User: The target is UPF0102 protein FHU32_001490 from Corynebacterium bovis.

Target sequence: MDTCEIGRFGEDIAAAYLEARGYEVVDRNVRACGGEVDLVATVGAGGAAGGPTGDGPRDVVFVEVKYRSSDAMGVGAEAVTATKLRTVSRVGGAWLAAHPEIRPRAVRIDVIDITGGEVTHYRDVTR

Starting minibinder: QFDPKYVIPLPGGVLVLTVDLRRYPKISDVVKGLESEGYDLLEIRELLVSKDEAIFLVRVRRQ

Backbone model:
């Protein structure tokens, strides 16, 4: 399994990471307003490992997945740019408008970085 | 009885596995686990999450 294949499966790796931690991935590759969000997930609002629930409020998390080949020259973890965060926010807003049945308690943007054979989760990167 | 925390099957015989390293501390433990489930392992890559957890990307064939 080479680095090109890891990049190809980056969103699936991120989904596996999140699902193992009580998140539920509810949408992927959302395109709107000239932008894209890689994953949309929900998680229990209590902060503990939330069980699945169809009737309670949850946090909605928009997830940007970044990957970098271990062969790449340069810095390790790449920061998500302010422009990308504005794009994710815009697409996330459109997604919420299209899903009025989802009544999130809170909304945040997370980054999952896959670099150098490591997976790192950066929570709530807009704060 | 191989027991990953989470499994995502993907096209092309690929699996993404979340594995507790306290239960499966070596890559060979994961390999043997997959073989015990009836898979012929073709490729494996480890991605570290923490000292206690890794995600494996594997390509398998059912035997």
């Amino acid at each position: 399994m080479d680095t090109c294949e890891i990049g190809r499966f980056g969103e699936d790796i991120a989904a596996a990471y999140l699902e193992a931690r009580g998140y539920e991935v509810v949408d992927r590759n959302v395109r709107a307003c000239g932008g894209e969000v890689d994953l949309v997930a929900t998680v229990g609002a209590g902060g503990a490992a939330g069980g699945p629930t169809g009737d309670g409020p949850r946090d909605v998390v928009f997830v940007e997945v970044k990957y970098r080949s271990s062969d790449a020259m340069g810095v390790g973890a790449e920061a998500v740019t302010a422009t990308k965060l504005r794009t994710v926010s815009r697409v996330g807003g459109a997604w919420l408008a299209a899903h009025p049945e989802i009544r999130p308690r809170a909304v945040r943007i997370d980054v999952i970085d896959i670099t150098g054979g490591e997976v790192t989760h950066y929570r709530d990167v807009t704060r | 009885q191989f027991d990953p925390k989470y499994v995502i099957p993907l096209p092309g015989g690929v699996l993404v596995l979340t594995v507790d390293l306290r239960r499966y501390p070596k890559i060979s433990d994961v390999v043997k686990g997959l073989e015990s489930e009836g898979y012929d392992l073709l490729e494996i890559r480890e991605l570290l999450v923490s000292k206690d957890e890794a995600i494996f990307l594997v390509r398998v064939r059912r035997q």

Expert: All structures and outcomes here are computed, with no measurements behind them.

User: The first step changes binder leucine 48, whose backbone hydrogen-bonds with target Gly117 and Val119, to lysine. Is the binder improved?

Expert: It appears so in the prediction, and this becomes the working design. Lys48 keeps the backbone pairing, while binder Arg45 leaves target Met1. These contacts don't explain the gain.

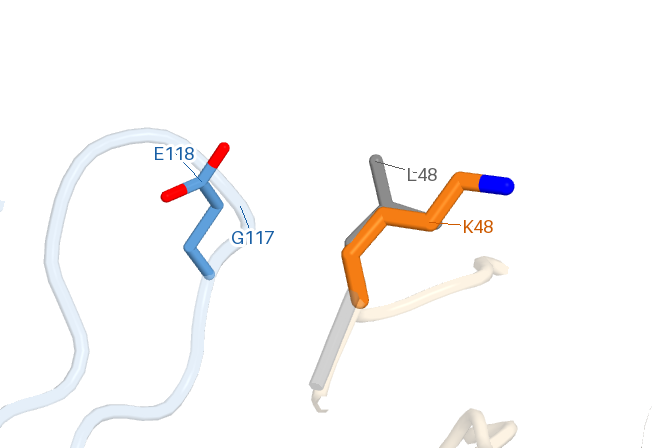
Leucine 48 to lysine, with the old side chain gray, the new one orange and target Gly117 and Glu118 blue. The close-ups each come from a single predicted structure, whose polar contacts are dashed; the description keeps to bonds found in a majority of the models.

User: Binder Tyr6 rests against target Ala16 and Glu19. Is binding preserved with tyrosine 6 to phenylalanine?

Expert: No, predicted binding is greatly reduced, so Tyr6 stays. The variant cannot be placed reliably on the target, leaving no contacts to explain why removing a hydroxyl costs so much here.

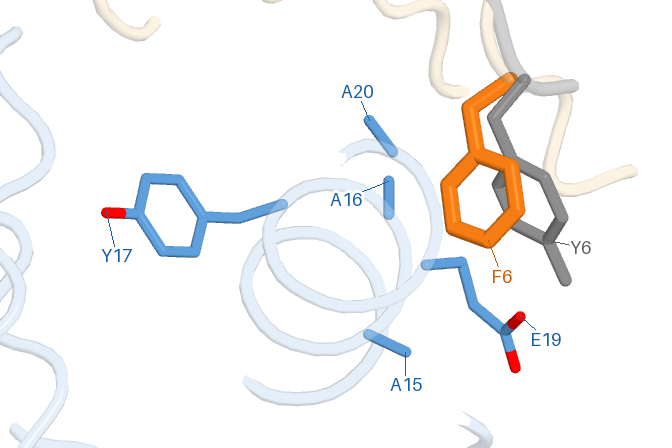
Tyrosine 6 to phenylalanine, overlaid on the earlier pose near target Ala16, Glu19 and Ala20.

User: Binder Arg59 forms a salt bridge with target Glu5. What happens to affinity with arginine 59 to proline?

Expert: Predicted affinity falls, and the mutation is dropped. Pro59 makes no lasting contact with the target. The lost charge pairing is a likely cause, and proline may also strain the strand.

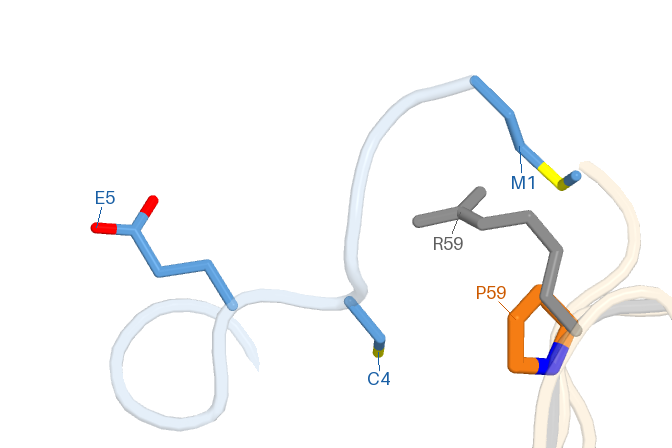
Arginine 59 to proline, with target Met1, Cys4 and Glu5.

User: Binder Leu47 touches target Ile13, Gly117 and Val119. Evaluate leucine 47 to aspartate: better, worse or equivalent?

Expert: A far worse binder, as modelled, so it is set aside. No dependable binding arrangement emerges, probably because burying a charge against this nonpolar patch is costly.

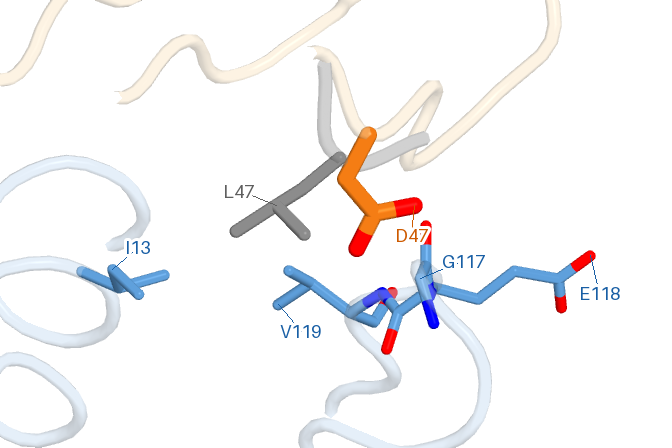
Leucine 47 to aspartate, overlaid on the earlier pose near target Ile13, Gly117 and Val119.

User: Binder Ile55 sits against target Ile13 and Tyr17. Does isoleucine 55 to leucine make the binder stick better?

Expert: No, it makes predicted binding worse, and Ile55 stays. Leucine reaches the same partners, but binder Ile8, Thr18 and Leu57 lose contact with target Ala15, Ala16 and Ile6, respectively. Moving the side chain's branch point may shift how the sheet meets the target helix.

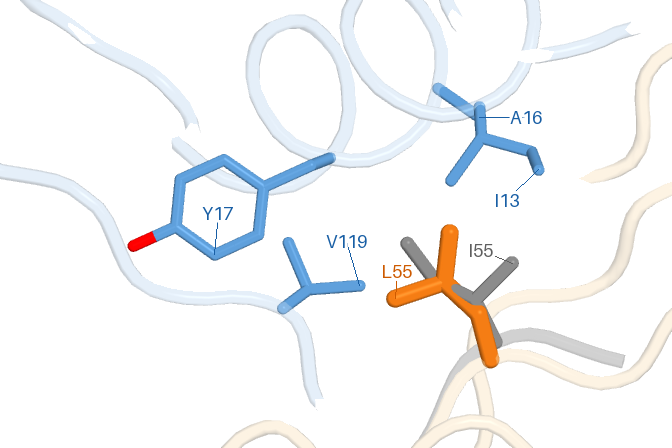
Isoleucine 55 to leucine, with target Ile13, Ala16, Tyr17 and Val119.

User: Back at binder Leu47, against target Ile13, Gly117 and Val119, what's the verdict on leucine 47 to phenylalanine?

Expert: Favourable: computed binding improves, and Phe47 joins Lys48 in the working design. The ring keeps target Ile13 and Gly117, gives up Val119 and reaches Ile6 and Ile114. It probably fills this hydrophobic space more fully.

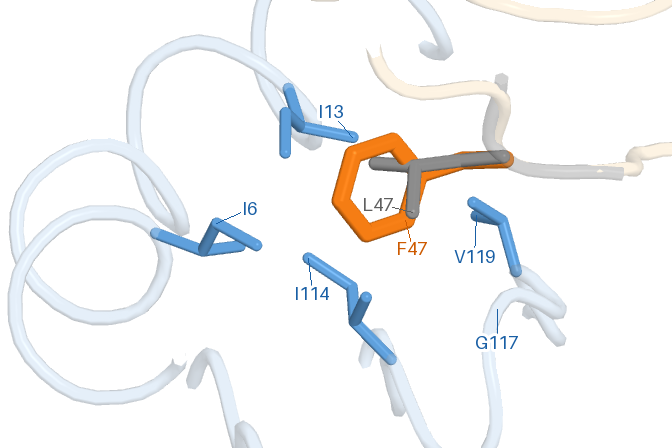
Leucine 47 to phenylalanine, with target Ile6, Ile13, Ile114 and Gly117.

User: Binder Tyr6 still touches target Ala16 and Glu19. Is this version improved by tyrosine 6 to phenylalanine?

Expert: It appears so in the prediction, and Phe6 is kept. It adds target Ala20 to those partners, and binder Val16 gains target Ile13. The same mutation fares very badly without Phe47, so its effect seems to depend on how the rest of the binder sits.

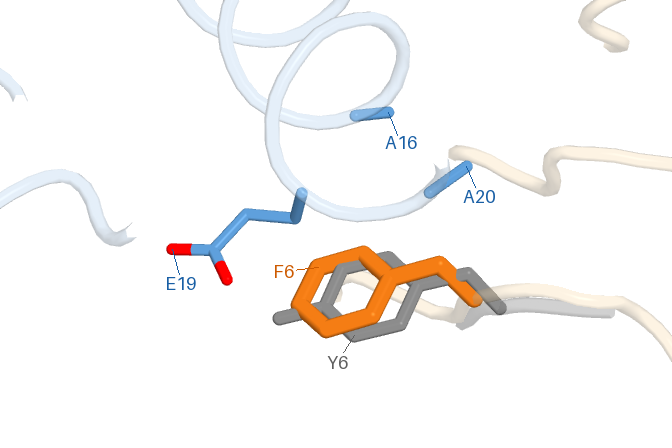
Tyrosine 6 to phenylalanine, with target Ala16, Glu19 and Ala20.

User: Binder Asp3 lies in a loop, with no consistent target partner. Is binding preserved with aspartate 3 to isoleucine?

Expert: Yes, predicted binding is essentially preserved, and the working design keeps Asp3. Binder Phe6 loses target Ala16, but Ile3 finds no partner either, which probably explains why its chemistry matters little.

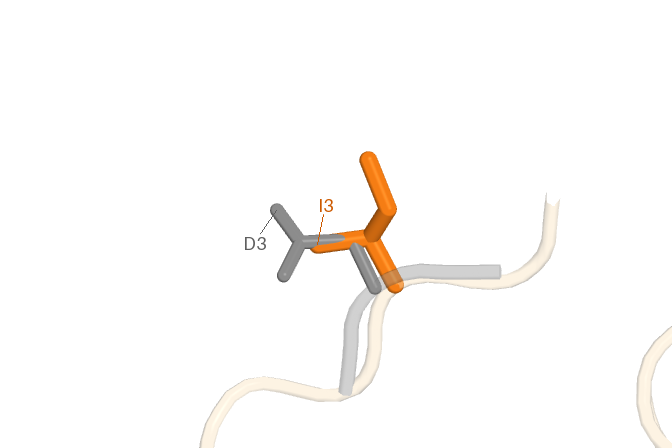
Aspartate 3 to isoleucine, with no target residue near enough to draw.

User: Binder Phe47 nestles among target Ile6, Ile13, Ile114 and Gly117. What happens to affinity with phenylalanine 47 to tyrosine?

Expert: Modelled affinity falls sharply, so Phe47 stays. Tyrosine keeps those neighbours, but binder Phe6, Ile8 and Val16 lose target Ala16, Ala15 and Asp12, respectively. The hydroxyl may fit poorly in this nonpolar space and displace the sheet.

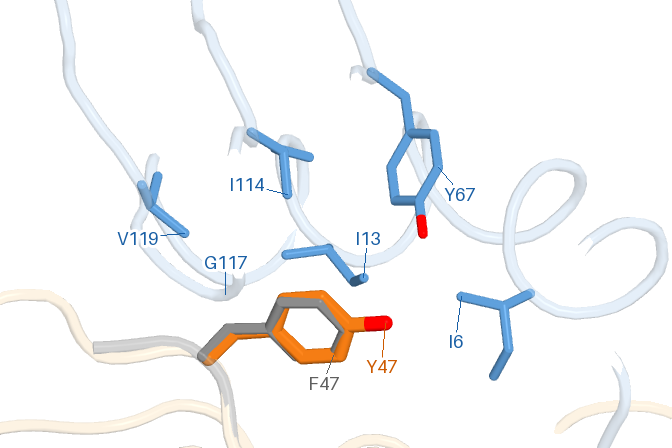
Phenylalanine 47 to tyrosine, with target Ile6, Ile13, Tyr67 and Ile114.

User: Binder Leu10 leans on target Phe9 and Asp12. Is leucine 10 to tyrosine better, worse or equivalent?

Expert: Far worse, by prediction, and it is dropped. Tyr10 hydrogen-bonds to target Asp12 but leaves Phe9, and binder Ile8, Val16 and Thr18 also lose contacts along the helix. The new polar bond apparently cannot repay the lost packing.

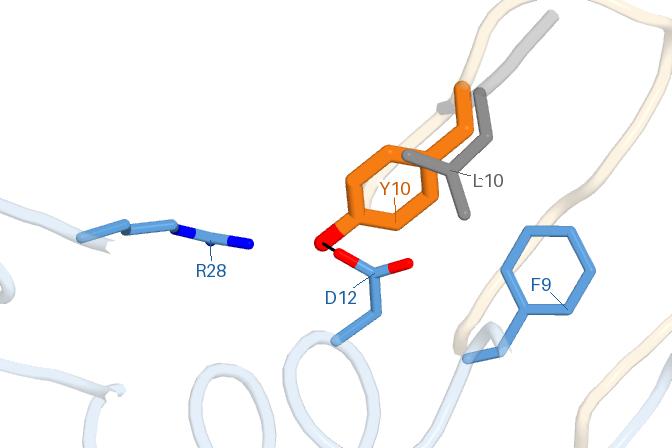
Leucine 10 to tyrosine, with target Phe9, Asp12 and Arg28.

User: At binder Ile55, beside target Ile13 and Tyr17, does isoleucine 55 to proline tighten binding?

Expert: No, binding is expected to be much worse, and Ile55 stays. The complex has no trustworthy predicted arrangement. Proline lacks the backbone NH used in strand pairing, so it may disrupt the sheet as well as the packing.

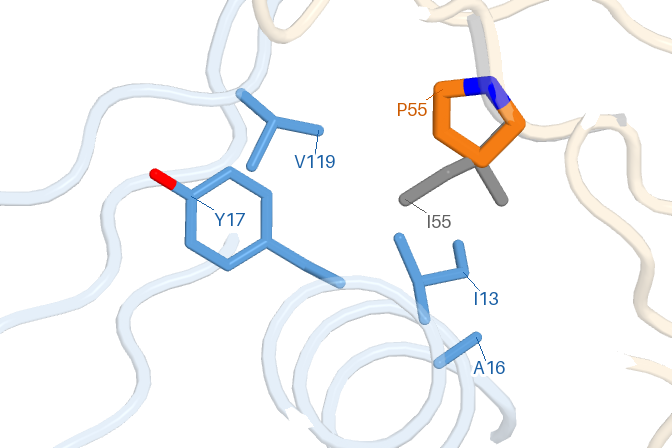
Isoleucine 55 to proline, overlaid on the earlier pose near target Ile13 and Tyr17.

User: Binder Phe6 covers target Ala16, Glu19 and Ala20. What's the verdict on phenylalanine 6 to lysine?

Expert: Unfavourable, with weaker predicted binding, so Phe6 stays. Lys6 touches target Glu19 and Ala20 without forming a salt bridge. Binder Ile55 gains target Ala16, but binder Val16 loses target Ile13 and binder Thr18 its hydrogen bond. A ring probably covers these alanines better than a flexible, charged chain.

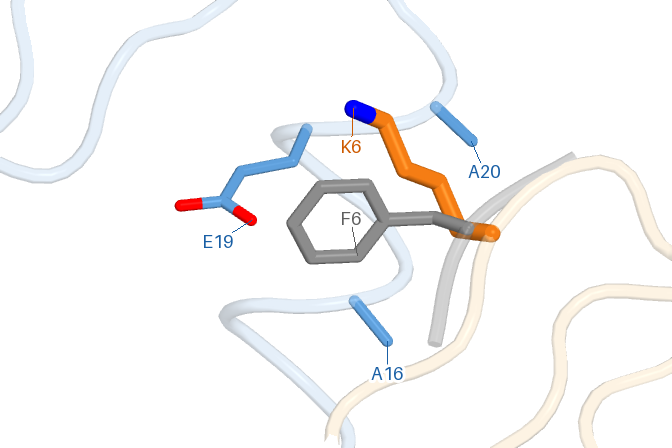
Phenylalanine 6 to lysine, with target Ala16, Glu19 and Ala20.

User: Binder Leu57 meets target Met1, Ile6 and Phe9. Is the binder improved by leucine 57 to phenylalanine?

Expert: It appears not; predicted binding worsens greatly, and Leu57 stays. The ring lies against target Phe9 and Ile13. Binder Arg45 gains target Phe9 and a hydrogen bond to Tyr67, while binder Phe6, Ile8 and Leu10 lose contacts. The extra bulk seems to rearrange the interface.

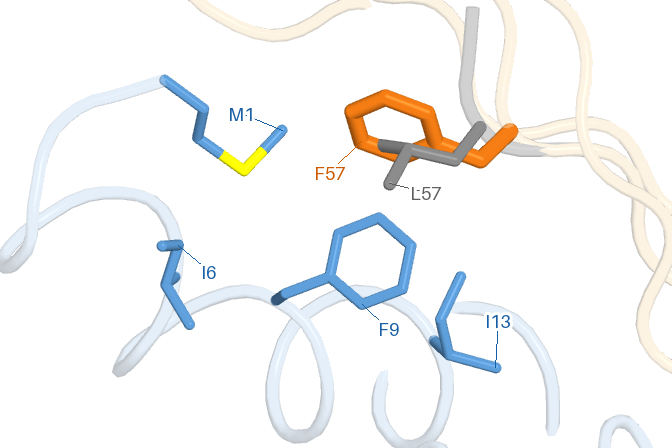
Leucine 57 to phenylalanine, with target Met1, Ile6, Phe9 and Ile13.

User: Binder Lys5 touches target Ala20. Is binding preserved with lysine 5 to aspartate?

Expert: No, computed binding is reduced, so Lys5 stays. Asp5 holds no stable target contact, and binder Phe6 and Val16 lose packing against the helix. Aspartate may be too short, and it generally suits strands poorly.

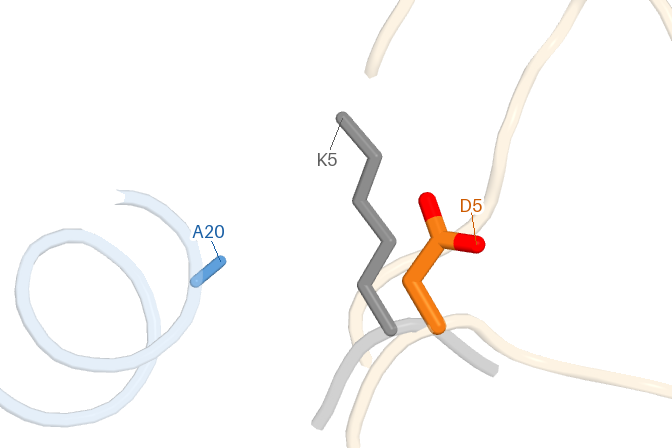
Lysine 5 to aspartate, with target Ala20.

User: Binder Thr18 hydrogen-bonds to the backbone of target Ala16 and touches Ala20. What happens to affinity with threonine 18 to valine?

Expert: Predicted affinity rises, and Val18 enters the working design. It gives up the hydrogen bond and rests on both alanines, while binder Val16 trades target Asp12 for Ala16. Valine resembles threonine in shape, and its nonpolar surface probably suits this patch better.

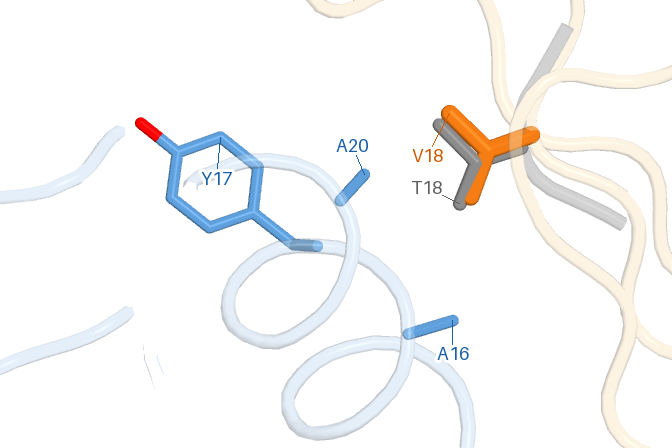
Threonine 18 to valine, with target Ala16, Tyr17 and Ala20.

User: Binder Arg59 still pairs with target Glu5. Evaluate arginine 59 to asparagine.

Expert: A worse binder, as modelled, so Arg59 stays. Asn59 only grazes target Met1, and binder Phe6 and Ile8 lose target Ala16 and Ala15. Both replacements here remove the salt bridge, suggesting that it matters.

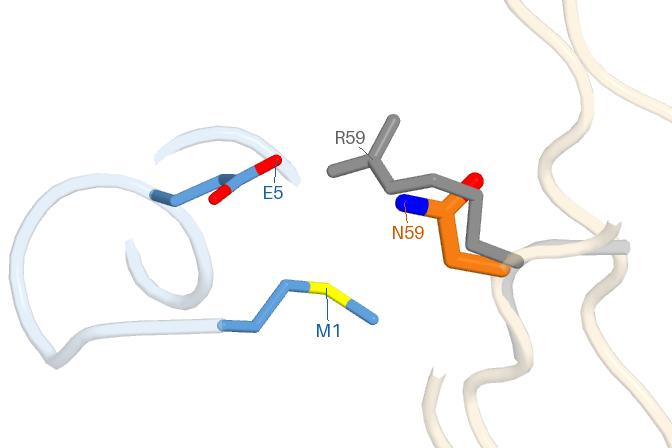
Arginine 59 to asparagine, with target Met1 and Glu5.

User: Which design ranks best overall?

Expert: The one carrying Phe6, Val18, Phe47 and Lys48, which is predicted to bind far better than the start.

Its sequence: QFDPKFVIPLPGGVLVLVVDLRRYPKISDVVKGLESEGYDLLEIREFKVSKDEAIFLVRVRRQ

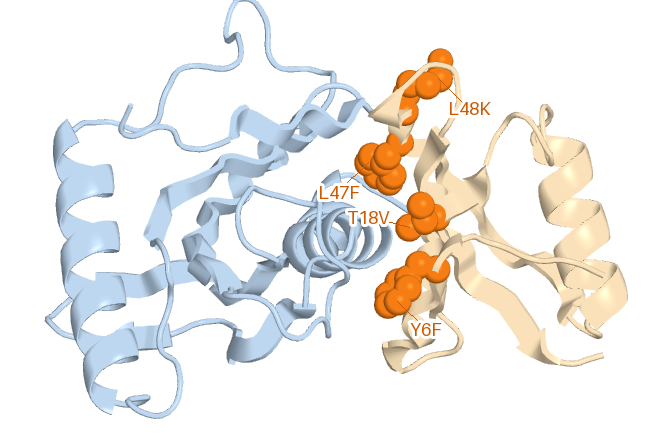
The final complex, with the target pale blue, the binder pale orange and the changed side chains as orange spheres.

User: What does this target want from a binder?

Expert: The predictions favor a largely nonpolar sheet laid over the target helix from Ile6 to Ala20. On the binder, that means phenylalanine at 47 and, alongside it, at 6, with leucine at 10 and 57, isoleucine at 55 and valine at 18. Around this core, binder residue 48 pairs its backbone with target Gly117 and Val119, while binder Arg59 and Glu53 form salt bridges with target Glu5 and Arg21, though Glu53 is never varied.

They disfavor aspartate or a ring hydroxyl at binder position 47, the larger aromatics tried at 10 and 57, lysine at 6, aspartate at 5, losing the charge at 59, and proline in the contacting strand. Even leucine for isoleucine at 55 weakens predicted binding, so shape appears to matter along with hydrophobicity.